# Fitting a nanobody to a ketosteroid isomerase-like protein

The surface covered by this nanobody spanned a helix, several strands and neighbouring loops of a ketosteroid isomerase-like protein from Actinomycetes, and it mixed hydrophobic side chains with charged ones. All structures and outcomes here were computed, so they describe predicted interface quality without experimental support.

Target sequence: MTTSHDDPTQVVKALVAAFNGDDLAAIEGLYEPDSVLIPRAGMEPVSGPDRMAGFARLRELGLPMKAEVRHSYIVDGIALLVVDWSIQGTAPDGREMNLSGTGTDVFRRGADGTWRYLIDNPDGGA

Starting nanobody: DVQLVESGGGLVNPGGSLRLSCAASGRTDGLNAMGWFRQAPGKEREFVVAISGDGPTYDAVSLEGRFTISRDNAKNTVYLQINSLRPEDTAVYYCASTLGMSGGNYNDPQNYVYWGQGTLVTVSS

Structure prediction before any mutation:
């Protein structure tokens, strides 16, 4: 899947597609090398392998992710997106699960014109 | 891959106190909040109290501060102190935990990924 060159909204769509397709390598490619992820409000940022371990843990639930960009703000090569996301469904043991949040995510446009996550803040709208 | 085991339930007199424990084992490094829920016969599971991975606690306002959570990181254990017990506190108490990369409110049981088997607290009438 080609990452977006025009629109940081396409990066969010690519993340959802890669997560639902169990393609963790594709997820890693959506992030800047110097990027961070804030796992929950107030926690220390994580990066690299710790971020990817987090996605692997979520993928183990076996439930699909959905995301919808609520607002998009772009200034020069920096974008701030407000994203409503969820991982929801019925677990194998019959429990209804709805992991959800509103993220405030920052993207940077690279020299190649491709937008990538710089600050992934999935609980930023708490 | 994560196991939560509650203990400390039992029969208590009204006005008494009880401390429940929840020991976590397995892949605990990816967890964040630990919470207590309870379910009385014929009722839906309700939120009691939670402690976030960074320390702050959140409690149900309707319980008037009678329920206090604390954490012992060396033992991977959270505790629920229940004071001034009333017959309506009779319920199965469940320990639960969230993942570090999950959002949502700490009072929503659907945001908790791992759950214990529960421990029964009975307050005599």
């Amino acid at each position: 899947m080609t990452t977006s060159h025009d629109d940081p909204t396409q990066v969010v769509k690519a993340l959802v597609a890669a997560f639902n397709g169990d393609d963790l390598a594709a997820i890693e490619g959506l992030y800047e090398p110097d990027s961070v992820l804030i796992p929950r409000a107030g926690m220390e940022p994580v990066s690299g392998p710790d971020r990817m371990a987090g996605f692997a843990r979520l993928r183990e639930l076996g439930l699909p992710m959905k995301a919808e960009v609520r607002h998009s703000y772009i200034v020069d090569g920096i974008a701030l997106l407000v994203v409503d996301w969820s991982i929801q469904g019925t677990a194998p043991d019959g429990r209804e699960m709805n992991l959800s949040g509103t993220g405030t995510d920052v993207f940077r446009r690279g020299a190649d014109g491709t937008w990538r996550y710089l600050i992934d803040n999935p609980d930023g709208g708490a | 891959d994560v196991q939560l085991v509650e203990s400390g339930g039992g029969l208590v007199n009204p006005g008494g106190s009880l401390r429940l424990s929840c020991a976590a084992s397995g892949r605990t490094d990816g967890l964040n909040a630990m919470g207590w829920f309870r379910q009385a016969p014929g009722k839906e599971r309700e939120f009691v109290v939670a402690i976030s991975g960074d320390g702050p606690t959140y409690d149900a306002v309707s319980l008037e501060g009678r329920f206090t959570i604390s954490r012992d990181n060396a033992k991977n254990t959270v505790y629920l102190q229940i004071n001034s017990l009333r017959p309506e506190d009779t319920a199965v108490y469940y320990c639960a935990s969230t993942l570090g990369m999950s959002g949502g409110n700490y009072n929503d049981p659907q945001n908790y990924v791992y759950w214990g088997q529960g421990t029964l607290v009975t307050v005599s009438s």

Numbering runs sequentially along each chain rather than following an antibody scheme. Every mutation was in the nanobody, and each variant was compared with the current lead, initially the starting design.

## CDR3 and CDR1 beside the target helix

Y114→H, at the end of CDR3, was predicted to weaken binding greatly. The tyrosine had hydrogen-bonded to target R57, and with histidine the complex could not be modelled reliably. The shorter ring may have been a poor substitute there, and tyrosine stayed.

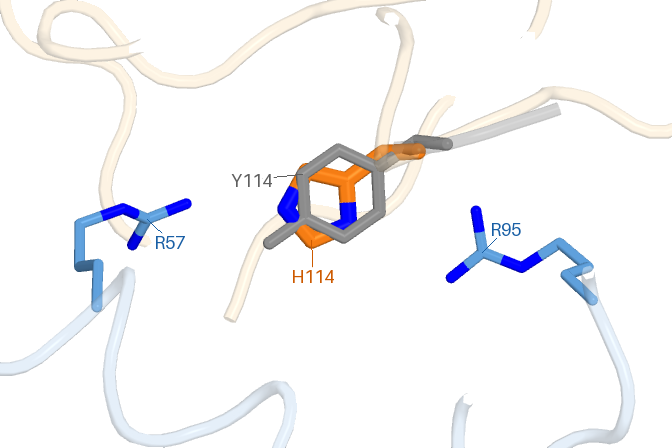
Y114→H beside target R57 and R95, with the old side chain in gray, the new one in orange and target residues in blue. The close-ups each come from a single predicted structure, whose polar contacts are dashed; the text follows the consensus of the predictions, so the two can differ.

G30→W in CDR1 ranked far higher and became the current lead. Glycine had only grazed target R57, whereas tryptophan lay against target L37, P39, V46, G54 and R57. Its broad ring probably filled a largely nonpolar space beside the helix. Binder M101 also gained a backbone hydrogen bond with target P39 and contacts with target W85 and P122, although binder S102 and Y106 lost hydrogen bonds to target R40.

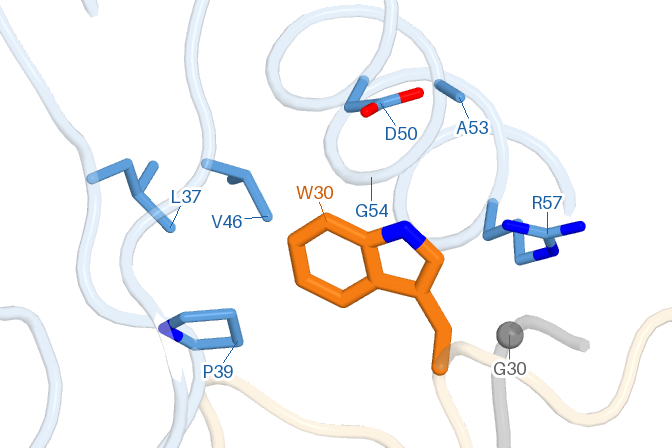
G30→W among target L37, P39, V46, D50, A53, G54 and R57.

## Around the target strands and the R40 loop

For G103→L in CDR3, the predicted effect was strongly negative. Glycine had made a backbone hydrogen bond with target S100, and the leucine variant had no convincing bound arrangement. A branched hydrophobic group may have suited this polar spot poorly.

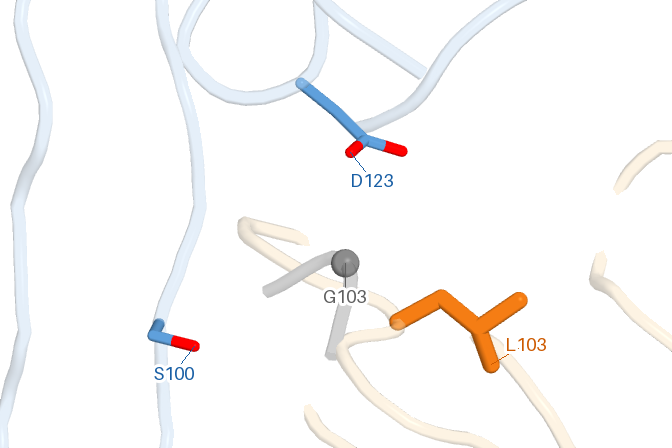
G103→L near target S100 and D123.

The combination of D54→N, L99→V and Y114→L ranked far lower. Binder L99 had rested against target R57, while binder D54 and Y114 had only brushed target A41 and R57, respectively. No dependable complex emerged, and the loss could not be assigned to any one mutation.

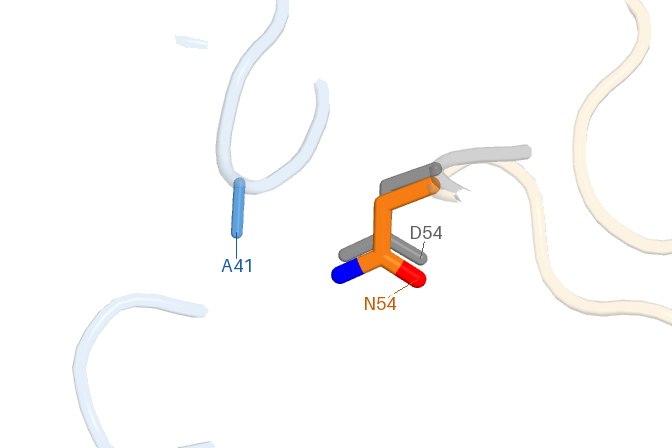
D54→N near target A41, with the variant laid onto the earlier design's pose.

G103→R was predicted to weaken binding substantially. Arginine kept the backbone bond with target S100, formed a salt bridge with target D123 and touched target A126. Elsewhere, binder R27 lost its salt bridge to target E60, binder M101 left target G54, and binder Y112 lost a backbone hydrogen bond to target R95. Those losses may have outweighed the new charge pair.

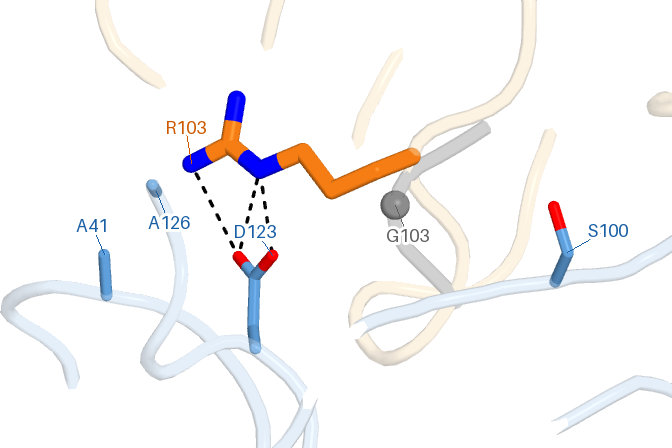
G103→R with target A41, S100, D123 and A126.

S102→V had a large negative predicted effect. Serine had touched target L99 and hydrogen-bonded to the backbone of target S100. Valine contacted target W85 and L99 but had no hydroxyl for that bond. Binder M101 also lost contact with target W85, binder W30 with target L37, and binder V113 with target L61, suggesting that the branched side chain disturbed the wider fit.

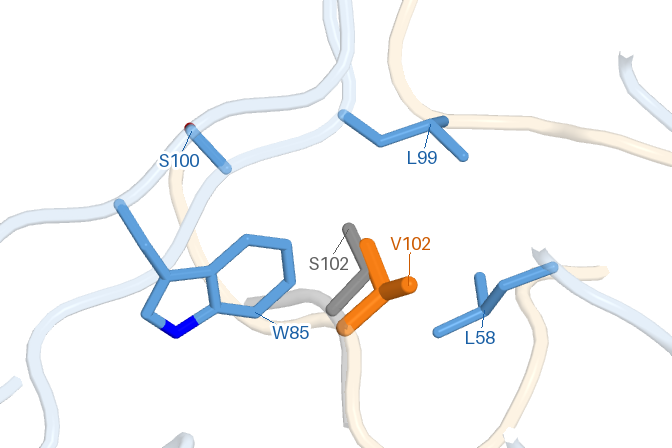
S102→V beside target L58, W85, L99 and S100.

Together, N32→D, G103→R and G104→P were predicted to strengthen binding, and all three joined W30 in the current lead. Aspartate kept asparagine's contact with target R40 and added a salt bridge to it. Binder R103 retained the backbone bond with target S100, paired with target D123, touched target G101 and hydrogen-bonded to target T102. Proline, like the glycine before it, made only faint contact.

Since G103→R alone had ranked far lower, its companions evidently mattered. Proline may have shaped the loop, or the added charge pair with target R40 may have tipped the balance, but no variant separated these possibilities.

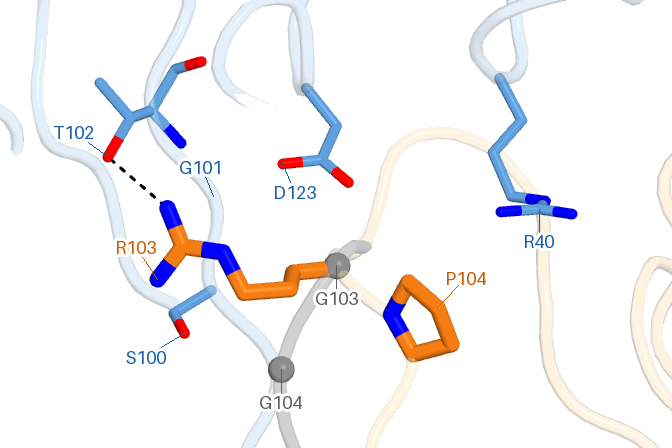
G103→R and G104→P with target R40, S100, G101, T102 and D123.

On this new background, S102→V ranked far lower. Valine again traded serine's hydrogen bond to target S100 for contact with target W85, and this time binder R103 lost its backbone bond to that same target serine. Both results suggested that a small polar residue helped seat CDR3 along the strand.

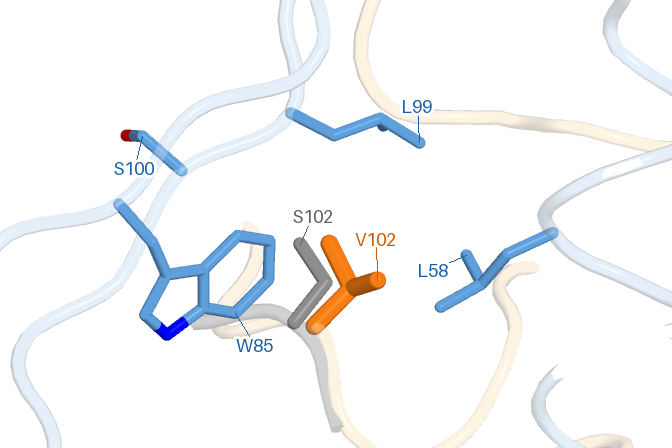
S102→V on the updated background, with target L58, W85, L99 and S100.

A variant carrying G53→R, D108→E and Y114→L was predicted to weaken binding sharply. The original residues had only skimmed the target. The new arginine reached target M43, but neither the glutamate nor the leucine held a stable contact. Binder R27 shifted from target R57 toward target P49, D50 and A53, and binder M101 lost target L37. These mixed changes did not clearly explain so large a drop.

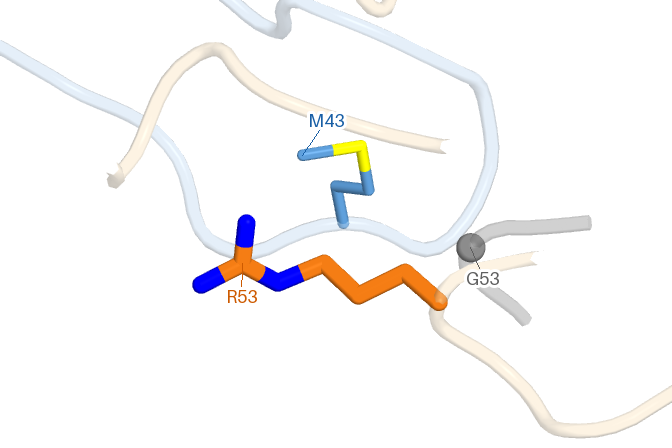
G53→R beside target M43.

## Between the helix and the P39–M43 loop

The predicted effect of W30→Q was strongly negative. In the current lead, tryptophan had covered target L37, P39, V46, A53 and G54 and hydrogen-bonded to the backbone of target D50. With glutamine, no trustworthy placement was found. Alongside the earlier glycine comparison, this suggested that the site rewarded a large aromatic surface.

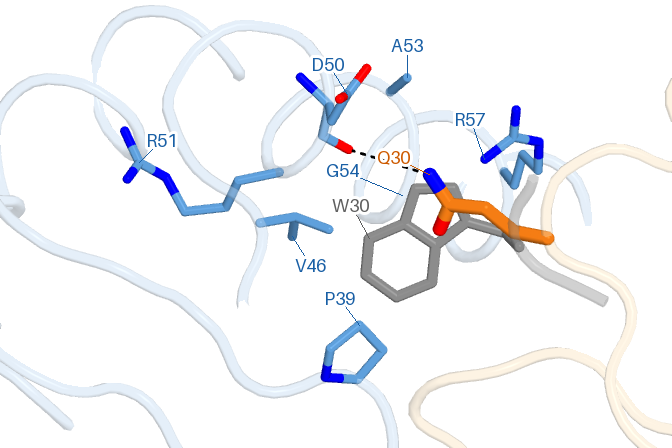
W30→Q among target P39, V46, D50, R51, A53, G54 and R57.

L99→E in the binder's CDR3 ranked far lower. Leucine had leaned on target R57 and L58, and the glutamate variant could not be placed with confidence. Although an acid might seem a natural partner for that arginine, the position probably depended on nonpolar packing, where a buried charge is costly.

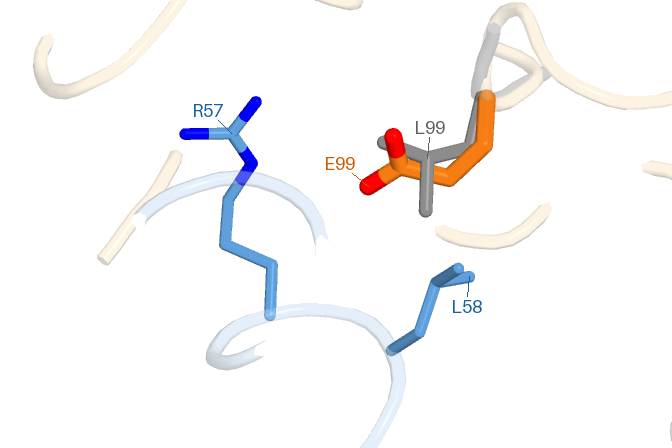
Binder L99→E next to target R57 and L58.

G100→L was predicted to strengthen binding and was carried forward. Glycine had scarcely reached target P39, while leucine nestled against target P39, R40 and M43, plausibly covering nonpolar surface left unused. Nearby, binder L99 moved from target R57 to L61, and binder N111 gained a hydrogen bond to the backbone of target N98. Binder S102 gained contact with target W85 but lost its bond to target S100, so that bond was apparently dispensable here.

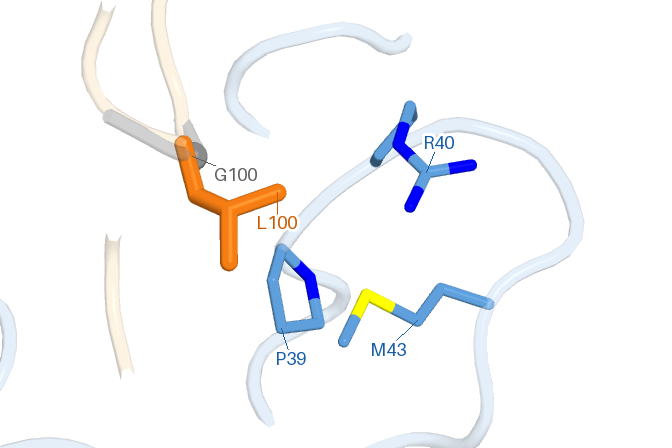
G100→L against target P39, R40 and M43.

## Around the target arginines R57 and R40

D29→W in CDR1 had a large negative predicted effect. Aspartate had formed a salt bridge with target R57, and the tryptophan variant yielded no reliable complex. The lost charge, the added bulk or both could have been responsible.

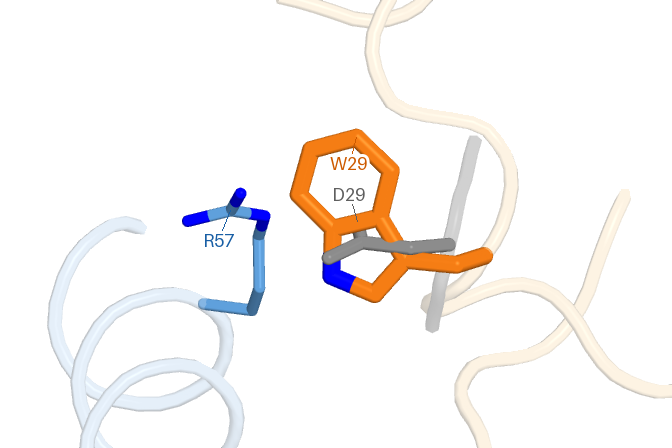
D29→W near target R57, with the variant laid onto the earlier design's pose.

Combining D29→T, G53→Q and L100→V gave a design that ranked far lower. Threonine gave up the salt bridge to target R57, and glutamine found no lasting partner where glycine had grazed target R40. Valine still touched target P39 and M43 and made a backbone hydrogen bond to target R40, while binder L99 lost target L61. The missing acid was a plausible contributor, as with D29→W, but its effect was not isolated.

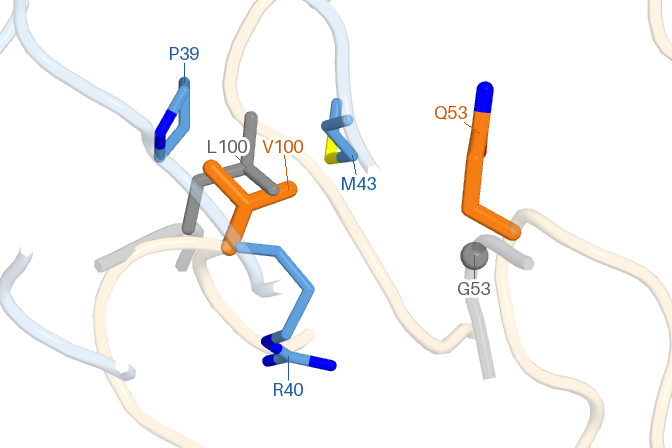
L100→V and G53→Q with target P39, R40 and M43.

D54→Q in CDR2 left predicted binding about the same, and the current lead was kept. Aspartate had formed a salt bridge with target R40, whereas glutamine only brushed the target loop from R40 to M43. New contacts from binder S102 and P104 to target R40 may have compensated.

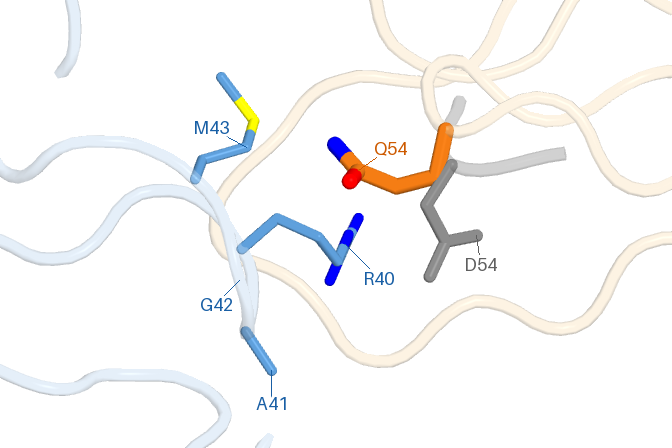
D54→Q beside target R40, A41, G42 and M43.

## The interface as a whole

The best design carried G30→W, N32→D, G100→L, G103→R and G104→P. It ranked far higher than the start, and its interface was predicted with confidence.

Final nanobody: DVQLVESGGGLVNPGGSLRLSCAASGRTDWLDAMGWFRQAPGKEREFVVAISGDGPTYDAVSLEGRFTISRDNAKNTVYLQINSLRPEDTAVYYCASTLLMSRPNYNDPQNYVYWGQGTLVTVSS

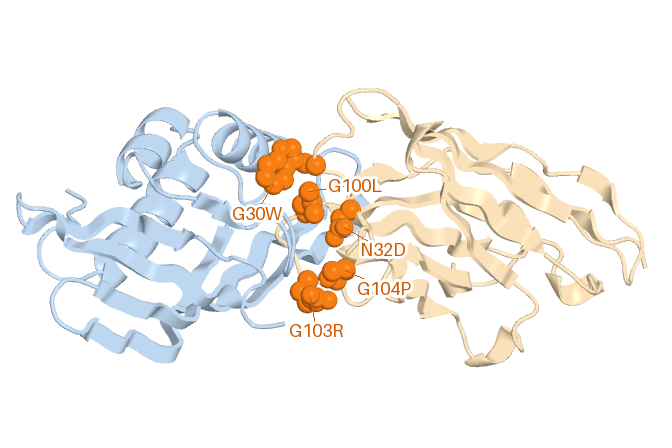
The final complex, with the target in pale blue, the binder in pale orange and side chains that differ from the start as orange spheres.

The predictions favored hydrophobic coverage of the target's helix and the loop around its P39. In the binder, that meant a large aromatic residue at 30 and leucines at 99 and 100, with the unchanged M101 reaching target L37, G54, L58 and P122. Along the target strand, they favored a small serine at binder position 102, while binder R103, Q110 and V113 supplied backbone hydrogen bonds.

Complementary charges surrounded this core: binder D29 with target R57, binder R27 with target E60, binder D32 and D54 with target R40, and binder R103 with target D123. Binder D54 tolerated glutamine, and R103 was favored only together with D32 and P104.

The changes to avoid in the binder, by these predictions, were shrinking W30, putting an acid at 99, placing valine at 102 and enlarging 103 on its own. Every variant that replaced binder D29 or Y114 also ranked far lower, so the predictions favored keeping that acid and that tyrosine.